# Mutating a nanobody against prefoldin subunit beta

Target, archaeal prefoldin subunit beta (possibly one domain): MATMDKRQQFSGMVQEHQAITQQIAALQGQLSELEATVDYVKSQPEDRAIYRNAGAVLVEVDDRASLQNDLKSTIERVSLALERYVTRENEIKSAYETLAKELEGSK

Starting nanobody: EVQLVESGGGVVQPGGSLRLSCVASRITSSRRLMAWYRQTPGNQRDWLATITSSGNTKYADSVKGRFTVSRDNAKNTVYLQMNSLRPEDTALYYCRDLVRDYWGQGTLVTVSS

The predicted pose of the binder on its target:
């Protein structure tokens, strides 16, 4: 059985860290948009029609309270995902720094 | 636009306690995912704790059991209660809005005799 050398381990950690950072940024953007949508819906006059995407068409929202509850549920779910990715980023950063020092010290 | 202001830092003896505050200037801060970090000279900022919009918390192993994060949505404030402080807790403490990636300017905590 082959043992992965430390340079391959380091490269793998760098790639994982970059992927996690990209995912964090995507989730941050999604949360910002969802929060803005909640505020925008709240600010609309009661008699203003509001539409949502349903595939290739826009569908009028019949129940604003239901829409707001769905948005809040989505925000909570995405927030939990972001927290998990930030936690993973912290773990990888610590391991990454340790391995980088070993590689510098071994040369 | 969000402004984050930390306060509550100071000088305490080992074993002491401090409560840090992070006040956000926007009404929507109650829905934010917030975190606490600290930094010593020459080092990167270390993550300490996270609190979700729903109030769930997570902690770094180095502070688990000693530090508690909480929030007061009516005041747009997040707190870090620090107990059983040690000299190695001496650092500049930051709050961070994880959604918008904003940082405060920090509050200094010094733990020394």
């Amino acid at each position: 059985m082959a043992t992965m050398d430390k340079r391959q381990q380091f490269s793998g950690m760098v790639q994982e860290h970059q992927a996690i950072t990209q995912q964090i940024a995507a989730l941050q953007g999604q949360l910002s948009e969802l929060e803005a949508t909640v505020d925008y819906v709240k600010s609309q006059p009661e008699d203003r029609a509001i539409y949502r995407n349903a595939g290739a068409v826009l569908v009028e929202v019949d129940d604003r309270a239901s829409l707001q509850n769905d948005l809040k549920s989505t925000i909570e779910r995405v927030s939990l995902a972001l927290e998990r990715y930030v936690t993973r980023e912290n773990e990888i950063k610590s391991a990454y720094e340790t391995l980088a020092k070993e590689l510098e010290g071994s040369k | 636009e969000v402004q984050l202001v930390e306060s509550g830092g100071g000088v305490v003896q080992p074993g002491g306690s401090l409560r840090l505050s992070c006040v956000a200037s926007r009404i929507t801060s109650s829905r934010r995912l917030m975190a606490w970090y600290r930094q010593t000279p020459g080092n990167q900022r270390d993550w300490l704790a996270t609190i979700t919009s729903s109030g769930n918390t997570k902690y770094a192993d180095s502070v688990k059991g000693r530090f508690t994060v909480s929030r007061d949505n009516a005041k747009n404030t997040v707190y870090l209660q620090m107990n059983s402080l040690r000299p190695e807790d001496t650092a500049l403490y930051y709050c961070r809005d994880l959604v918008r990636d904003y940082w405060g300017q920090g509050t200094l905590v010094t733990v020394s005799s």

The site is helical and mixes acidic and hydrophobic side chains. Initially, binder L33 rests against target L82 and E83, while binder T50 and K58 also meet E83. In CDR3, binder L98 contacts target Q28 and V86, V99 contacts target L31, and R100 pairs with target E35. Framework W47 lies against target N90.

Numbering is sequential along each chain, not by an antibody scheme. Each step mutates the template, the best binder so far. All structures and binding effects are computed, not measured, and may be mistaken.

## Step 1. R32→W/L33→I

The predicted consequence of R32→W/L33→I is a loss of binding. Binder R32 only grazes target E35, whereas L33 lies against target L82 and E83. The mutant cannot be placed reliably, so contacts cannot explain the loss. The template stays.

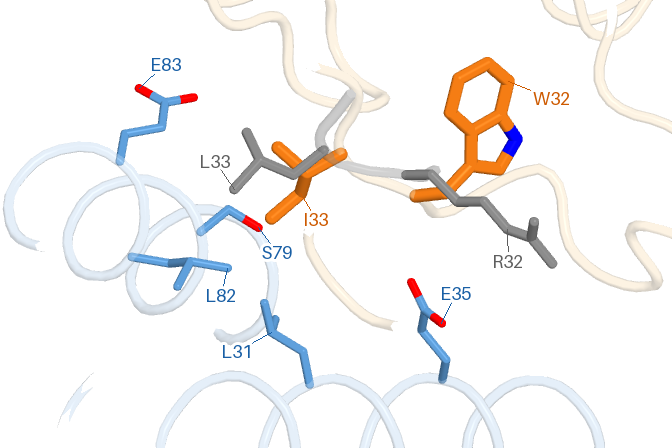
R32→W/L33→I near target E35, L82 and E83, with old side chains gray, new ones orange and target residues blue. Only one of the repeated predictions is pictured each time, with dashes for its possible hydrogen bonds; the description keeps to bonds found in a majority of the models.

## Step 2. R32→Y/T50→H

With R32→Y/T50→H, the binder ends up with better predicted binding. The pose shifts, Y32 settles against target S79, and H50 adds a hydrogen bond to target E83. Binder K58 moves its packing from target E83 to T87. Histidine can donate a hydrogen bond to a carboxylate from farther away than threonine, which may help. Both mutations enter the template.

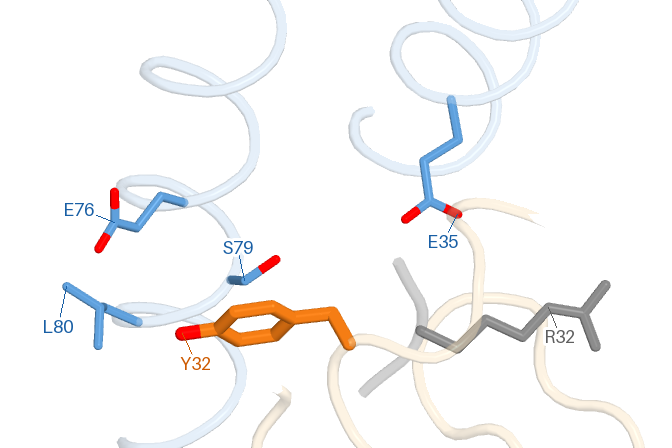
R32→Y beside target E35, E76, S79 and L80.

## Step 3. Y32→I/T52→R

Predicted binding goes down with Y32→I/T52→R. I32 trades target S79 for E35. R52, replacing a marginal contact, forms salt bridges with target E76 and E83 and a hydrogen bond to S79. However, binder K58 loses its bridge to target E83, perhaps through competition with R52, and binder Q44 loses its hydrogen bond to target K93. Neither mutation is kept.

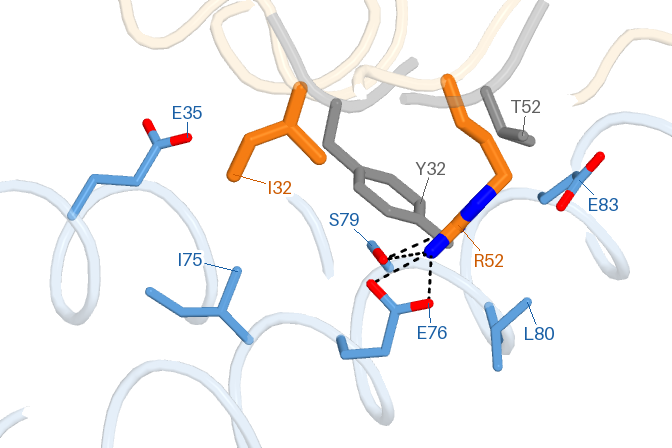
Y32→I/T52→R near target E35, E76, S79 and E83.

## Step 4. S53→R/D101→N

The S53→R/D101→N variant shows better predicted binding. Position 53 in CDR2 has no stable contact before or after, and N101 touches target Q28 as D101 does. Contacts do not explain the gain, although a more positive binder may suit this acidic site. This becomes the template.

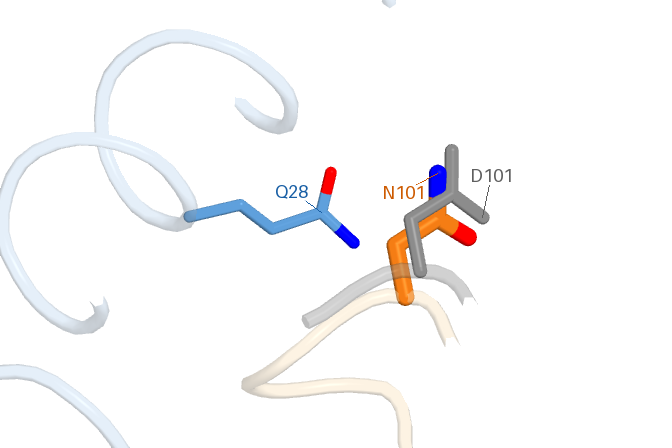
D101→N beside target Q28.

## Step 5. S29→F/S30→Y

S29→F/S30→Y reduces predicted binding. In CDR1, F29 gives up serine's faint contacts with target E35 and D39, while Y30 lies more firmly against E35 than S30 does. An aromatic ring left without a partner may be a cost. The template is unchanged.

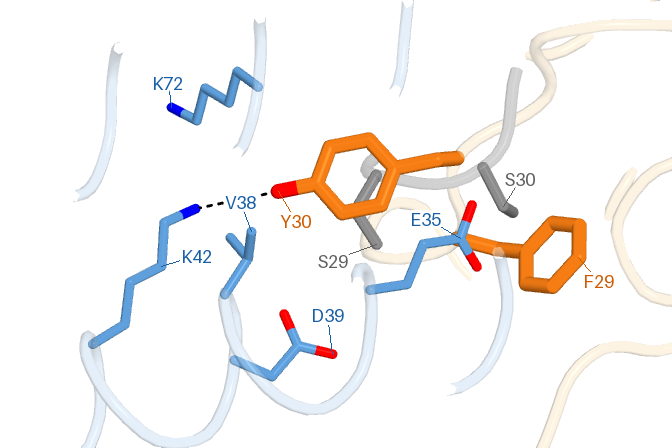
S29→F/S30→Y near target E35, D39 and K72.

## Step 6. S29→F/N56→T

For S29→F/N56→T, the computed result is a loss of binding. F29 again finds no lasting partner, and position 56 has none either way. Binder R100 loses a salt bridge to target D39, a possible contributor. Both mutations are dropped.

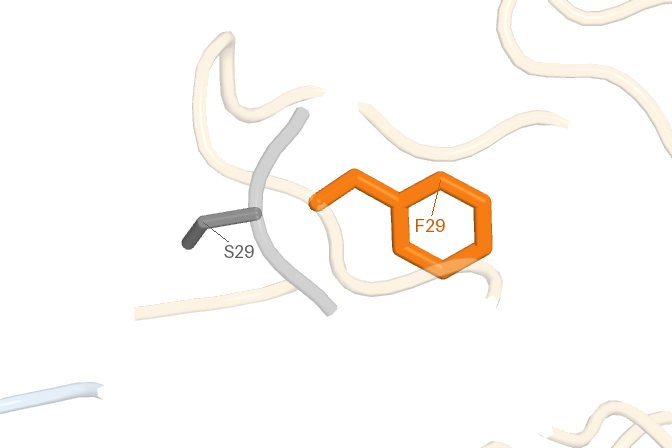
S29→F, with the old binder superimposed on the new pose and no target residue close enough to draw.

## Step 7. L33→D/V99→I

As for L33→D/V99→I, the binder is predicted to bind far worse. No reliable pose emerges. Aspartate would put a negative charge beside target L82 and E83, a likely mismatch, but the mutation facing target L31 could also matter. The template stands.

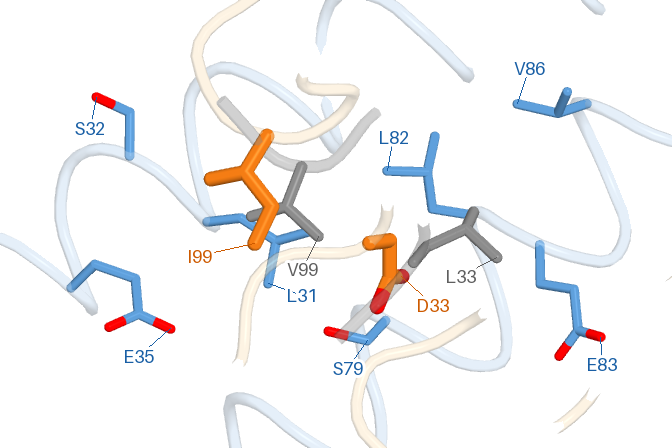
L33→D/V99→I near target L31, L82 and E83.

## Step 8. L33→N/T52→S

Modelled binding falls sharply with L33→N/T52→S, and the pose is again uncertain. Since T52 only brushes target E83, replacing the leucine against target L82 with a polar amide seems the likelier cause. The pair is discarded.

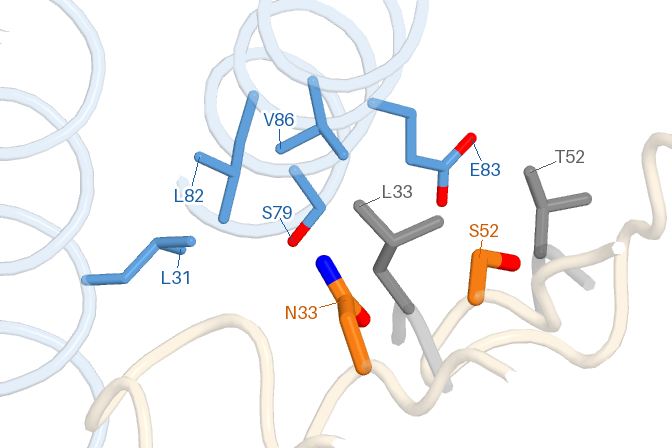
L33→N/T52→S near target S79, L82 and E83.

## Step 9. S30→H/V99→R

The S30→H/V99→R variant shows much poorer predicted binding, with no dependable pose. Binder S30 is peripheral, but V99 meets hydrophobic target L31, where a long, charged arginine probably fits badly. The template stays.

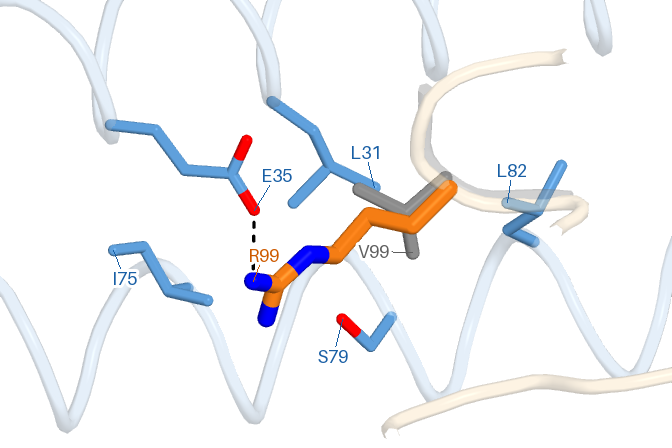
V99→R near target L31, E35 and L82.

## Step 10. L33→Y/R100→Y

L33→Y/R100→Y greatly reduces predicted binding, and the complex cannot be modelled with confidence. Tyrosine may crowd target L82 and E83 at position 33, and at 100 it cannot replace arginine's salt bridges to target E35 and D39. Neither is retained.

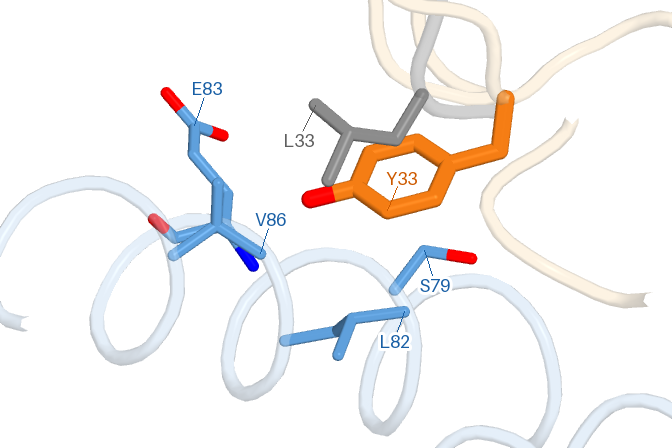
L33→Y beside target S79, L82, E83 and V86.

## Step 11. Y32→S/H50→T

The expected effect of Y32→S/H50→T is a loss of binding. The template's Y32 spans target I75, E76 and S79, whereas S32 hydrogen-bonds to target E35. T50 lacks histidine's hydrogen bond to target E83. In the shifted pose, binder T52 gains target E76, but K58 leaves target T87 and R53 approaches the like-charged target K72. The new bonds apparently fail to compensate, and the template remains.

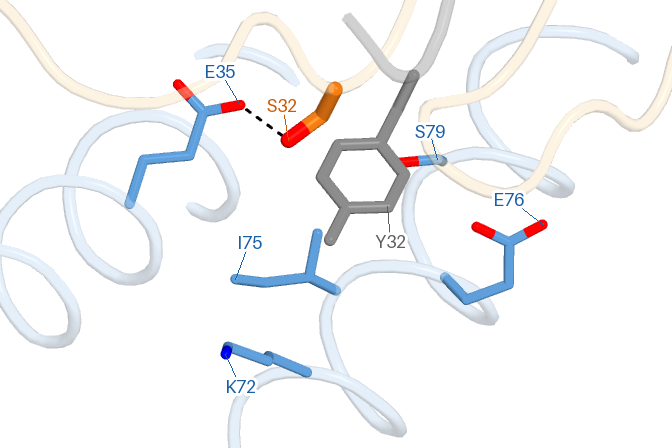
Y32→S near target E35, I75, E76 and S79.

## Step 12. S30→N/V99→I

With S30→N/V99→I, the binder ends up far weaker in the prediction. N30 gains a hydrogen bond to target E35, and I99 still meets target L31. Binder Y32, K58 and R100 lose packing against target E76, T87 and E35, respectively. Isoleucine's extra carbon may disturb the fit, though its effect is not isolated. Both mutations are rejected.

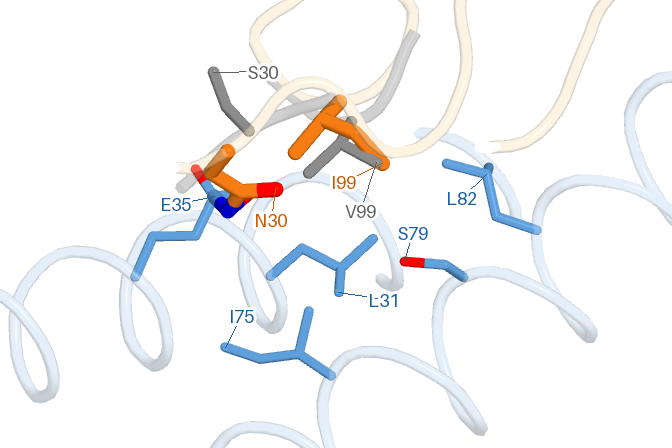
S30→N/V99→I near target L31 and E35.

## Step 13. S29→R/Y32→G

Computed binding drops steeply with S29→R/Y32→G. Neither new residue holds a contact, so the ring's coverage of target I75, E76 and S79 disappears, plausibly the main cost. Binder R100 also loses its bridge to target D39, while R45 and T52 gain contacts with target K93 and E83. The template is kept.

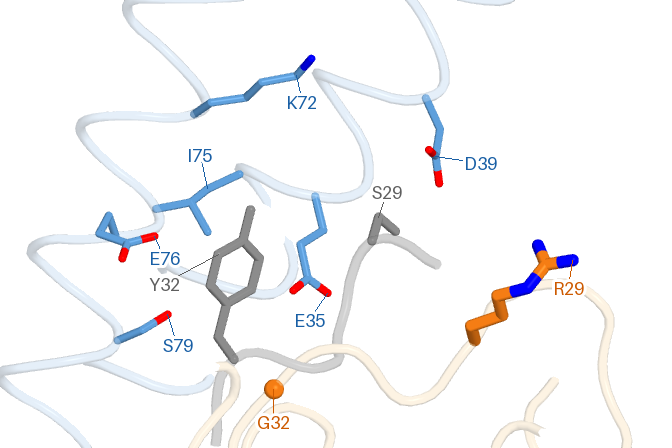
S29→R/Y32→G near target E35, D39, I75 and S79.

## Step 14. Y32→P/V99→I

The Y32→P/V99→I variant shows far poorer modelled binding. I99 keeps target L31, but P32 makes none of tyrosine's contacts and may constrain the loop. Binder K58 loses its polar bonds to target E83 and T87. The template does not change.

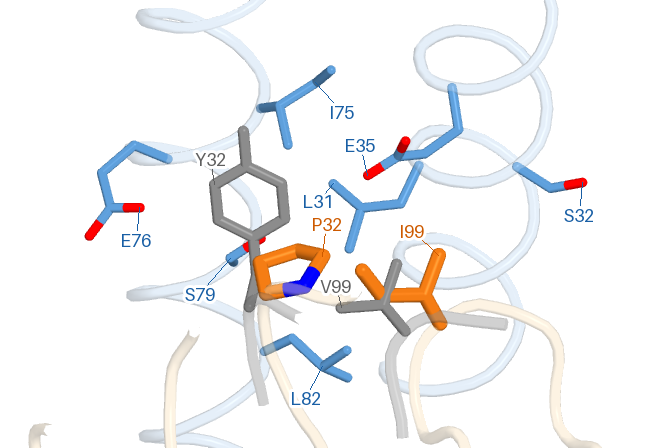
Y32→P/V99→I near target L31, I75, E76 and S79.

## Step 15. Y32→F/V99→A

Y32→F/V99→A lowers predicted binding. F32 retains only target S79, and A99 merely skims target Q28, L31 and L82. Binder S30 and L33 gain target E35 and V86, while R100 loses its bridge to target D39. Both smaller side chains seem to leave the surface underfilled, and neither is kept.

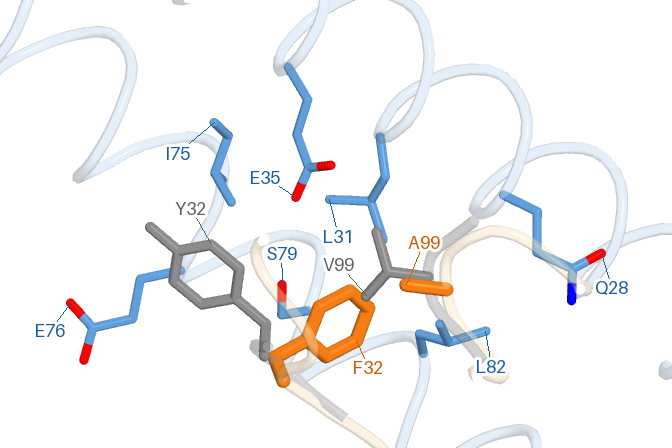
Y32→F/V99→A near target L31, I75, S79 and L82.

## Step 16. S29→G/L33→V

The predicted outcome of S29→G/L33→V is a loss of binding. G29 stays marginal near target E35. V33 keeps target E83 but exchanges L82 for S79, suggesting that it lacks leucine's reach. Binder K58 loses its hydrogen bond to target T87. The template stays.

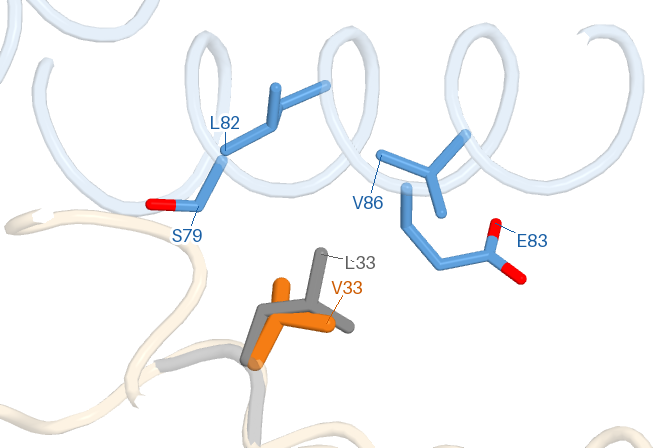
L33→V beside target S79, L82, E83 and V86.

## Step 17. Y32→T/L33→I

As for Y32→T/L33→I, the binder is expected to bind much worse. T32 has no stable partner, and I33, like valine, meets target S79 and E83 but misses L82. Branching close to the backbone may be unsuitable here. Binder D46 also nears the like-charged target E97, and several other contacts lapse. The pair is dropped.

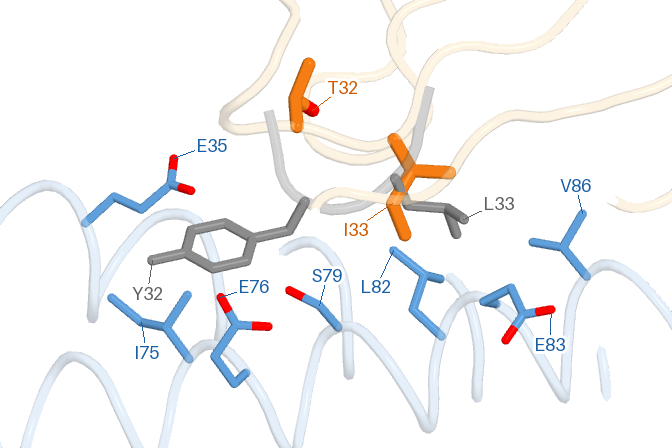
Y32→T/L33→I near target I75, S79, L82 and E83.

## Step 18. S29→F/R31→L

Predicted binding goes up with S29→F/R31→L. Unlike in steps 5 and 6, F29 lies against target E35, K72 and I75, whose aliphatic portions suit a ring. Binder position 31 has no stable contact before or after, so the leucine may act by changing how CDR1 sits. The gain comes although binder R100 loses its packing against target E35 and its bridge to D39. Both mutations enter the template.

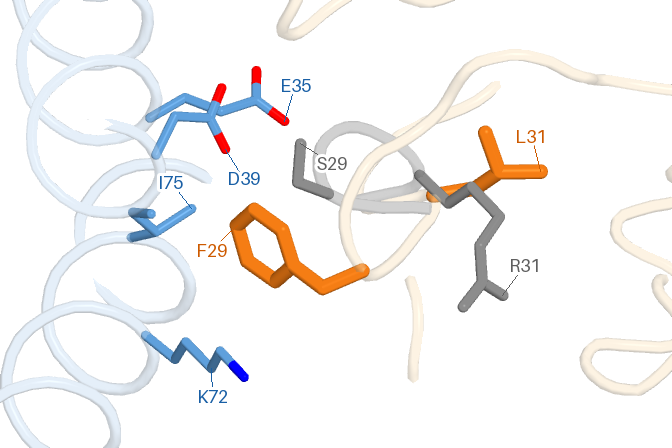
S29→F/R31→L near target E35, D39, K72 and I75.

## What the predictions favor

The best design carries S29→F/R31→L/R32→Y/T50→H/S53→R/D101→N and is predicted to bind far better than the start, with a confidently modelled interface.

Final nanobody: EVQLVESGGGVVQPGGSLRLSCVASRITFSLYLMAWYRQTPGNQRDWLAHITRSGNTKYADSVKGRFTVSRDNAKNTVYLQMNSLRPEDTALYYCRDLVRNYWGQGTLVTVSS

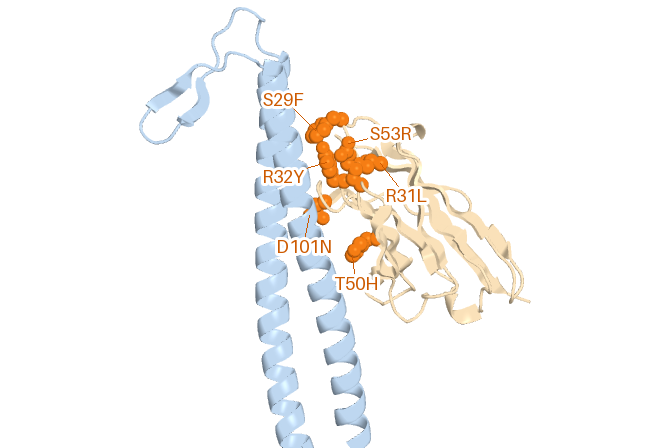
The final complex, with the target pale blue, the binder pale orange and side chains that differ from the start as orange spheres.

Because mutations come in pairs, individual preferences are inferences. The predictions favor closely fitted hydrophobic side chains on the binder: leucine at 33 against target L82, valine at 99 against target L31, and tyrosine at 32 against target I75. Phenylalanine at 29 extends this patch, but is favored only alongside leucine at 31. Binder W47 and L98 keep their contacts with target N90 and V86.

Around these, the models favor hydrogen-bond donors and positive charges facing the target's acids. Binder H50 and K58 share target E83, R100 pairs with target E35, and R53 reaches target E76 in the final model. Neutral N101 lies against target Q28.

The predictions argue against replacing binder Y32, L33 or V99, even conservatively, and against trading their packing for additional polar bonds.